Reshaping a nanobody against a HicA family toxin

A helical glutamate, ringed by nanobody side chains, was the most distinctive residue of this site on the target, an addiction module toxin of the HicA family. All structures and binding outcomes here were computed, and none was measured.

Target sequence: MPDRFPAVTDRDVIRVLRKLGFEFYRQAKGSHEVWRRTSDGRHTIVPRHRGKIIKRRTLKSILDDIGLTVEEFRGLL

Starting nanobody: QVQLVESGGALVQPGGSLRLSCAASGFTVSNYNMRWYRQAPGKEREWVATIYNVGDVTAYEDSVKGRFTISRDDARNTVYLQMNSLKPEDTAVYYCAKVSMPPGSREKTLSWGQGTQVTVSS

In silico complex, binder last:
Amino acid sequence: MPDRFPAVTDRDVIRVLRKLGFEFYRQAKGSHEVWRRTSDGRHTIVPRHRGKIIKRRTLKSILDDIGLTVEEFRGLL
Amino acid sequence: QVQLVESGGALVQPGGSLRLSCAASGFTVSNYNMRWYRQAPGKEREWVATIYNVGDVTAYEDSVKGRFTISRDDARNTVYLQMNSLKPEDTAVYYCAKVSMPPGSREKTLSWGQGTQVTVSS
Repeated sequence: MPDRFPAVTDRDVIRVLRKLGFEFYRQAKGSHEVWRRTSDGRHTIVPRHRGKIIKRRTLKSILDDIGLTVEEFRGLL
Repeated sequence: QVQLVESGGALVQPGGSLRLSCAASGFTVSNYNMRWYRQAPGKEREWVATIYNVGDVTAYEDSVKGRFTISRDDARNTVYLQMNSLKPEDTAVYYCAKVSMPPGSREKTLSWGQGTQVTVSS
């Protein structure tokens, strides 16, 4: 895959989410956590798999939920 | 009606500095994520920087990080791009953009200004 999608873990994603005002909201089914930003009610779902790289499709879905391009996400890492 | 008007573009020597302005009307800039893009001749428009509507959070494309600073002045409803240590590679038309994402939607709509020309040449 081109460098467009960085290889990142759940912790990397959560660090960016916190920068953008998202907070843990609730545990969902399985290893999934719901993260929500109160200012606009936006939320996303983060799978928690310690040490594993987030799948590209999952990362894209998270970025779409929160309104980031891949380039912006890379710039916030 | 949403309008974005960029200004401040000029011809400068390498190593010089410029500050671009993006005057906004029809909306309050602090309520939206605001971006700068640039487009060099024969190339696709590329993202440069974003200022988020959350705190003082900003993000930059790698080639400008440390040299460019995006900021906003809420009293003037204006977004700025301070460009330092300019290089010939920074030559482009610079565009300001407003990002709209309706609540509960993943759909993103960008509103653009007309652009301002920055030329970095000896």

Numbering is sequential along each chain and follows no antibody scheme. At the start, target Glu72 met binder Arg35, Trp47, Thr50 and Tyr52. The binder's CDR2 loop covered target Leu20, Leu68 and Leu76, while CDR3 reached target Arg42 and the helix bearing Asp65. Each candidate was made from the current lead, the best design up to that point.

The first candidate combined Met101→Tyr and Arg106→Ser in CDR3. The methionine had rested against target Arg42 and Gly67, while the arginine had engaged target Ser61, Asp64 and Asp65. The variant lost much of its predicted affinity. It could not be placed reliably on the target, and the blame could not be divided between the swaps.

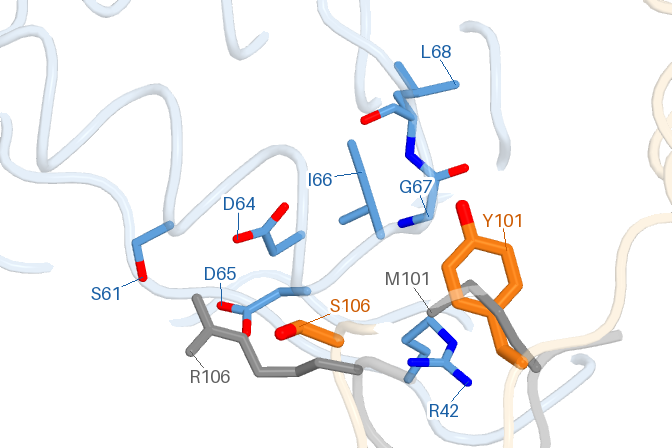
Met101→Tyr and Arg106→Ser laid onto the earlier pose, with old side chains gray, new ones orange, and target residues including Arg42 and Asp65 blue. Only one of the repeated predictions is pictured each time, with dashes for its possible hydrogen bonds; the text goes by what most predictions agree on, which may be fewer bonds.

Ser100→Asp and Lys108→Arg also altered CDR3. The serine had made no lasting contact, and the lysine had only grazed target Gly67, Leu68 and Thr69. This candidate was predicted to bind far more strongly and became the current lead. Asp100 still had no steady partner, but Arg108 settled against target Gly67, and binder Tyr52 pressed against target Glu72. Arginine's broad, flat tip may have fitted better, though neither swap was tested alone.

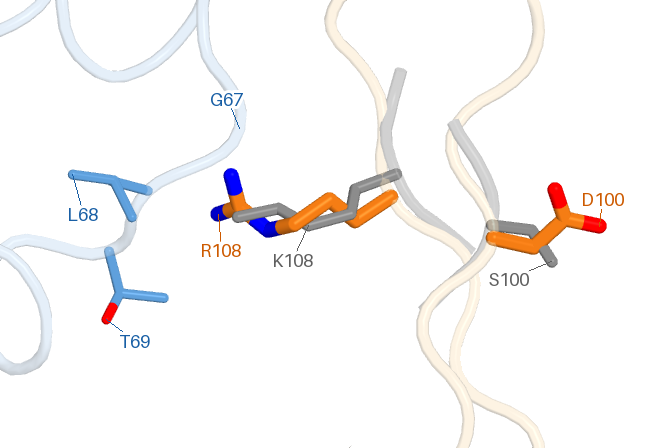
Ser100→Asp and Lys108→Arg, with target Gly67, Leu68 and Thr69.

Arg35→Tyr in CDR1 came with Tyr52→Arg in CDR2. Arg35 had formed a salt bridge with target Glu72, while Tyr52 had hydrogen-bonded to that glutamate and covered the target's leucines. Given these swaps, the variant was expected to fall far short of the current lead. No dependable binding arrangement emerged. Placing a charge against the leucines was one plausible cause.

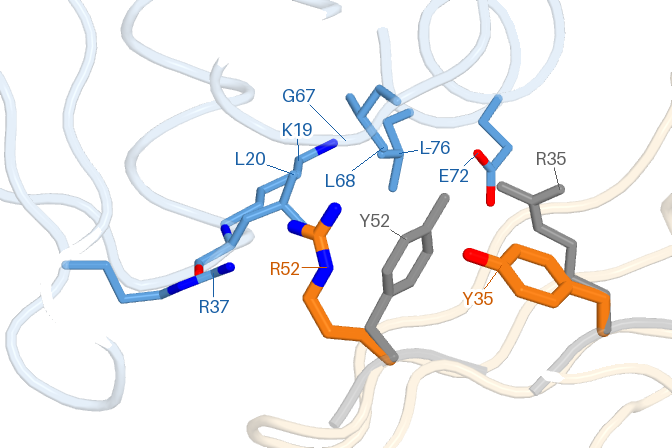
Arg35→Tyr and Tyr52→Arg laid onto the earlier pose, with target Leu20, Leu68, Glu72 and Leu76.

Pro102→Ile and Arg108→His changed a proline whose backbone had hydrogen-bonded to target Arg42 and the arginine beside target Gly67. The pair seemed to hurt modelled binding badly. Ile102 only brushed Arg42, and His108 found no steady partner. Binder Thr50 gained packing against target Glu72, but hydrogen bonds from binder Met101 to target Arg42 and from binder Arg106 to the target's Ser61 backbone disappeared, suggesting that CDR3 had shifted.

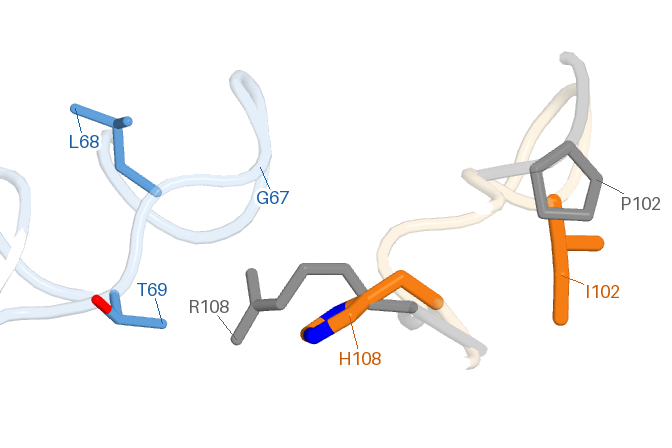
Pro102→Ile and Arg108→His, with target Gly67, Leu68 and Thr69.

Next came Arg106→Gly and Arg108→Phe. Arg106 had hydrogen-bonded to target Ser61 and paired with target Asp65, and Arg108 had leaned on target Gly67. Relative to the current lead, the swaps made the computed interaction much weaker. The binder's position became uncertain, perhaps because CDR3 had given up positive charge facing an acidic surface.

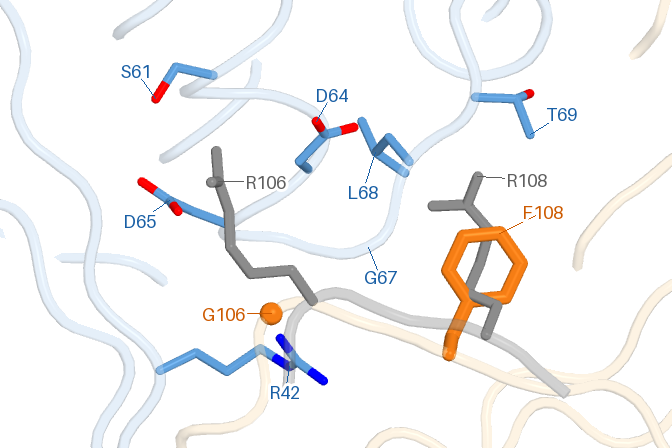
Arg106→Gly and Arg108→Phe, with target Ser61, Asp65 and Gly67.

Arg35→Asn and Tyr52→Val replaced the salt-bridge partner of target Glu72 and the ring spanning that glutamate and the leucines. Predicted affinity worsened. Asn35 scarcely reached Glu72, Val52 retained only target Leu20, and binder Thr50 lost its hydrogen bond to Glu72. Binder Val57 now touched target Lys19 and binder Arg108 formed a salt bridge with Glu72, but these gains apparently did not cover the losses.

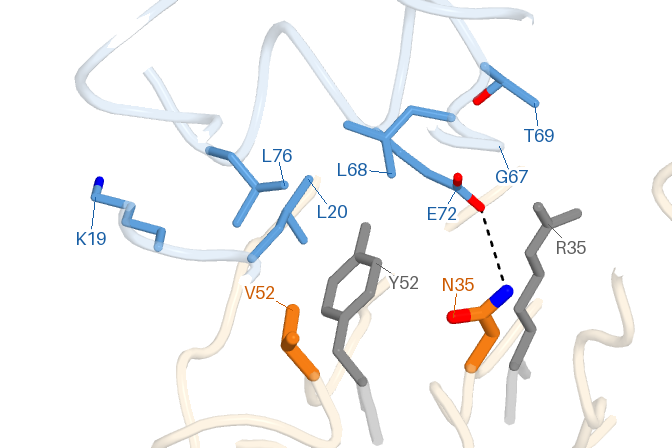
Arg35→Asn and Tyr52→Val, with target Lys19, Leu20 and Glu72.

Met101→Ile was tried alone. The methionine had lain against target Arg42 and Gly67, its backbone hydrogen-bonded to Arg42. The variant lost predicted affinity. Ile101 kept only Gly67, and binder Arg108 lost its own packing there. Isoleucine branches close to the backbone and probably could not follow the surface as flexible methionine had.

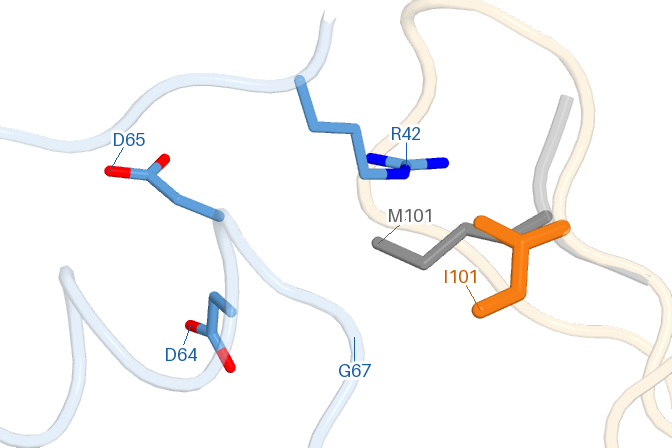
Met101→Ile, with target Arg42 and Gly67.

Pro102→Leu and Arg106→Tyr altered the residues that had held target Arg42 and the target's Asp65 helix, respectively. This candidate was predicted to bind far less strongly than the current lead. No trustworthy complex was obtained. Losing proline's rigidity, arginine's charge or both could have been responsible.

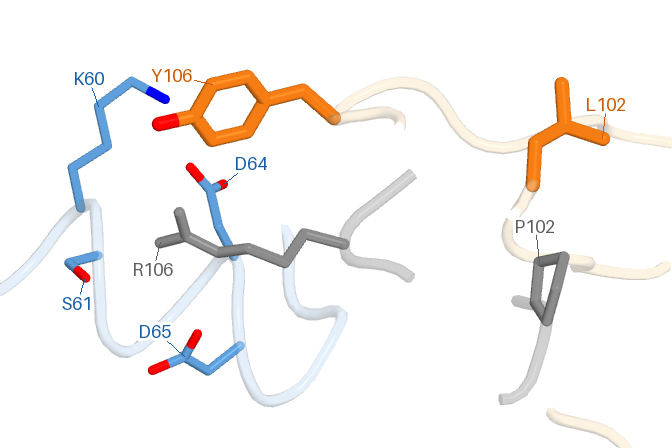
Pro102→Leu and Arg106→Tyr laid onto the earlier pose, with target Ser61, Asp64 and Asp65.

In CDR2, Tyr52→Ile was paired with Thr58→Trp. The tyrosine had linked the target's leucines and Glu72, whereas the threonine had only skimmed target Leu76. With these swaps, the variant was expected to fall short of the current lead. Ile52 reached only target Leu20 and Trp58 remained peripheral, although binder Thr50 gained packing against Glu72. As with valine, a hydrophobic side chain seemed insufficient without tyrosine's reach and hydroxyl.

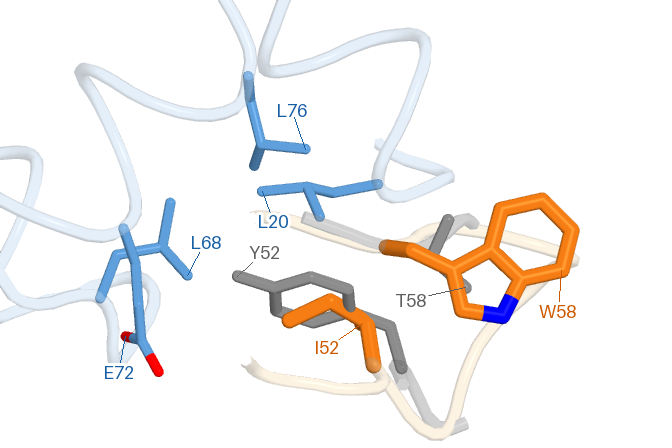
Tyr52→Ile and Thr58→Trp, with target Leu20, Leu68, Glu72 and Leu76.

Arg106→Leu changed only the residue that had bonded to target Ser61, lain along Asp64 and paired with Asp65. In the prediction, it appeared to hurt binding severely. The binder no longer had a well-defined placement. Leucine's side chain offers neither charge nor hydrogen bonds, which likely made it a poor match for this polar, acidic helix.

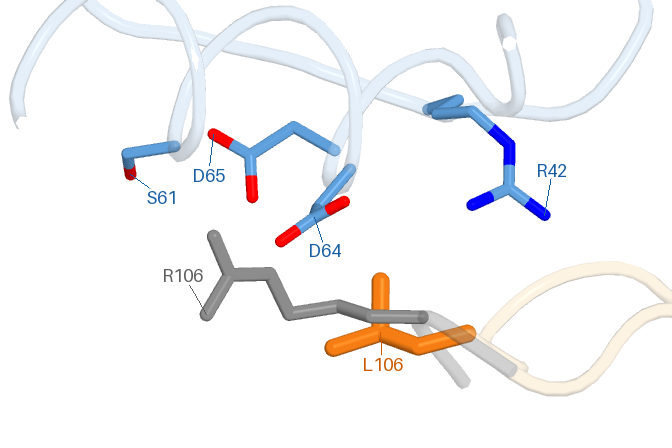
Arg106→Leu, with target Ser61, Asp64 and Asp65.

Tyr52→Asn and Ala59→Ser put small polar side chains into CDR2. The tyrosine had met the target's leucines and Glu72, and the alanine had sat against target Gly75 and Leu76. Compared with the current lead, the modelled interaction was much weaker. The complex was too uncertain to interpret, though reduced cover for the hydrophobic patch was a reasonable suspect.

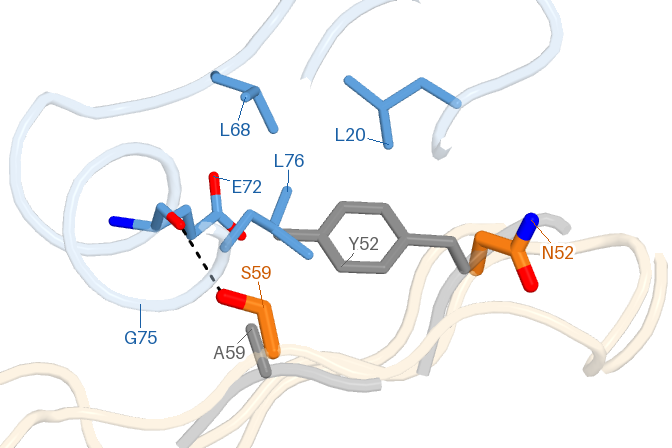
Tyr52→Asn and Ala59→Ser, with target Leu20, Glu72, Gly75 and Leu76.

Arg35→Gln put a neutral amide where a salt bridge to target Glu72 had been. Computed affinity improved, and this candidate became the current lead, retaining Asp100 and Arg108. Gln35 hydrogen-bonded to Glu72, and binder Arg108 took over the salt bridge. Binder Tyr52 lost its packing against the glutamate but kept its hydrogen bond. Removing one positive charge may have let the other approach, consistent with the same bridge appearing in the Asn35 candidate.

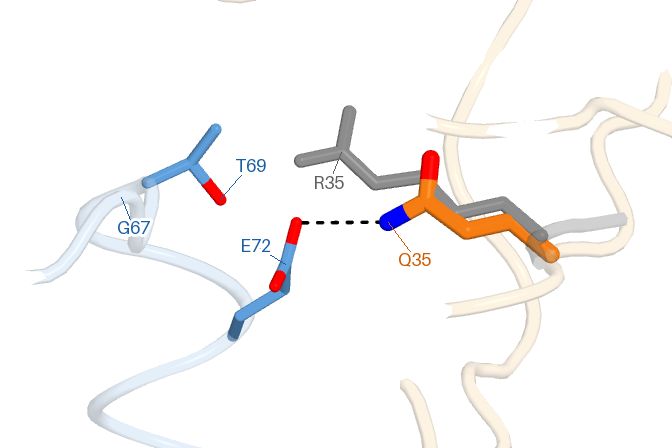
Arg35→Gln, with target Gly67, Thr69 and Glu72.

Arg108→Ile replaced a residue that now paired with target Glu72, touched target Gly67 and hydrogen-bonded to that glycine's backbone. The variant lost a great deal of predicted affinity. Ile108 kept only the packing against Gly67. Binder Ala59 also slipped off target Gly75, and binder Arg106 lost its bond to the target's Ser61 backbone. Arginine's charged tip apparently supplied what packing alone could not.

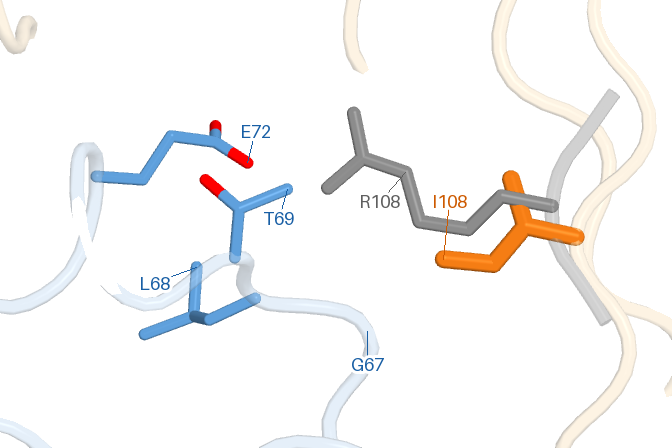
Arg108→Ile, with target Gly67 and Glu72.

Tyr52→Gln exchanged the side chain that had covered target Leu20, Leu68 and Leu76 and bonded to Glu72. The variant was modelled as binding far less strongly than the current lead. It adopted a different pose, with Gln52 touching target Ile45 and hydrogen-bonding to target Asp65. The aromatic ring had probably helped fix the binder's orientation.

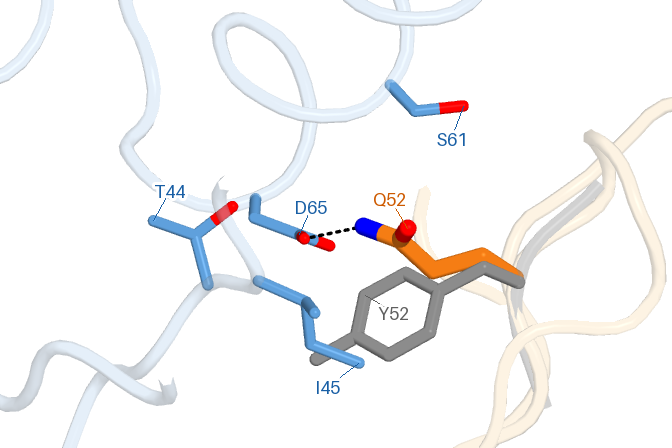
Tyr52→Gln with the old binder laid onto the new pose, showing target Ile45 and Asp65.

Thr50→His enlarged a CDR2 residue that by then only grazed target Glu72. Given this swap, the variant was expected to trail the current lead by a wide margin. His50 made equally little contact, while binder Tyr52 lost its hydrogen bond to Glu72. The bulkier ring may have disturbed its neighbour.

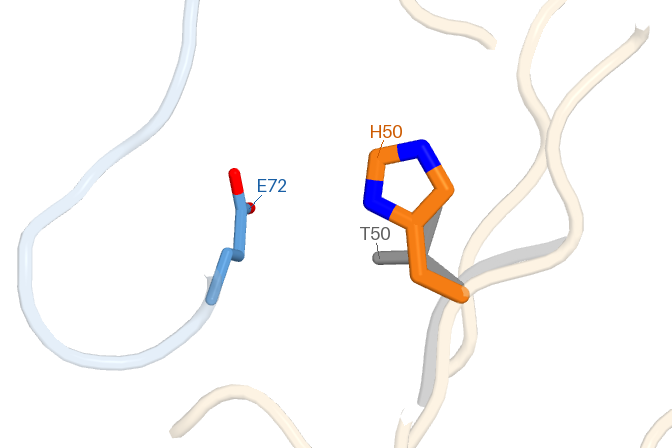
Thr50→His, with target Glu72.

Arg106→Tyr, this time alone, replaced the partner of target Ser61, Asp64 and Asp65. It seemed to hurt predicted binding greatly. Tyr106 rested against Asp65, without the salt bridge or the hydrogen bonds to Ser61. As with leucine, bulk appeared to be no substitute for a positively charged hydrogen-bond donor.

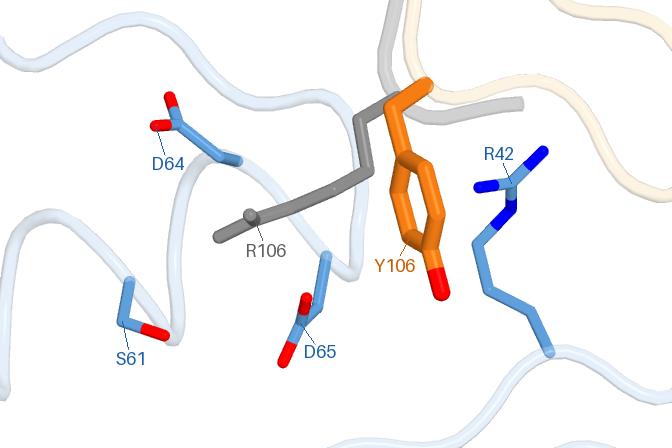
Arg106→Tyr, with target Ser61, Asp64 and Asp65.

Thr50→Ser removed a methyl group from a residue in faint contact with target Glu72. Relative to the current lead, the predicted interaction was about the same, and the swap was not kept. Ser50 touched the glutamate just as lightly, suggesting that the methyl mattered little and that a small side chain fitted where histidine had not.

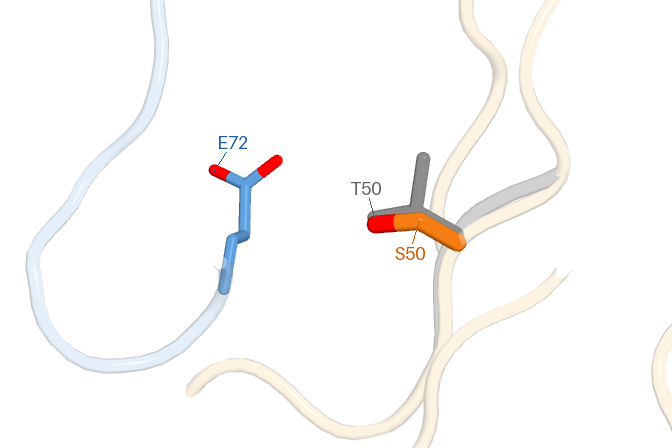
Thr50→Ser, with target Glu72.

The best design overall carried Arg35→Gln, Ser100→Asp and Lys108→Arg. It was predicted to bind far better than the starting nanobody, with a confidently modelled interface.

Final nanobody: QVQLVESGGALVQPGGSLRLSCAASGFTVSNYNMQWYRQAPGKEREWVATIYNVGDVTAYEDSVKGRFTISRDDARNTVYLQMNSLKPEDTAVYYCAKVDMPPGSRERTLSWGQGTQVTVSS

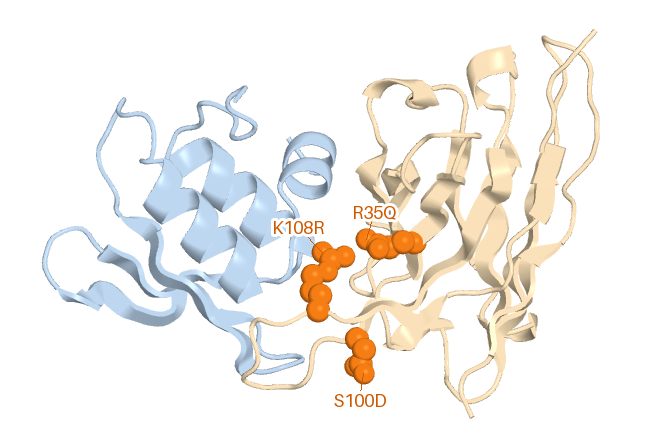
The final complex, with the target pale blue, the binder pale orange and the side chains changed from the start as orange spheres.

The predictions favored a binder that met target Glu72 with a salt bridge from Arg108 and hydrogen bonds from neutral Gln35 and Tyr52. That tyrosine also covered the target's leucine patch, flanked by binder Val54 and Ala59, while framework Trp47 lay against target Glu71 and Glu72. At target Ser61 and Asp65, the preferred partner was the long, positive Arg106. Flexible Met101 and the backbone of binder Pro102 and Ser105 held target Arg42, and any contribution from binder Asp100 remained unresolved. In the binder, the predictions argued against uncharged replacements at 106 or 108, giving up tyrosine at 52, branched isoleucine at 101, and a bulky ring at 50, where small threonine or serine sufficed.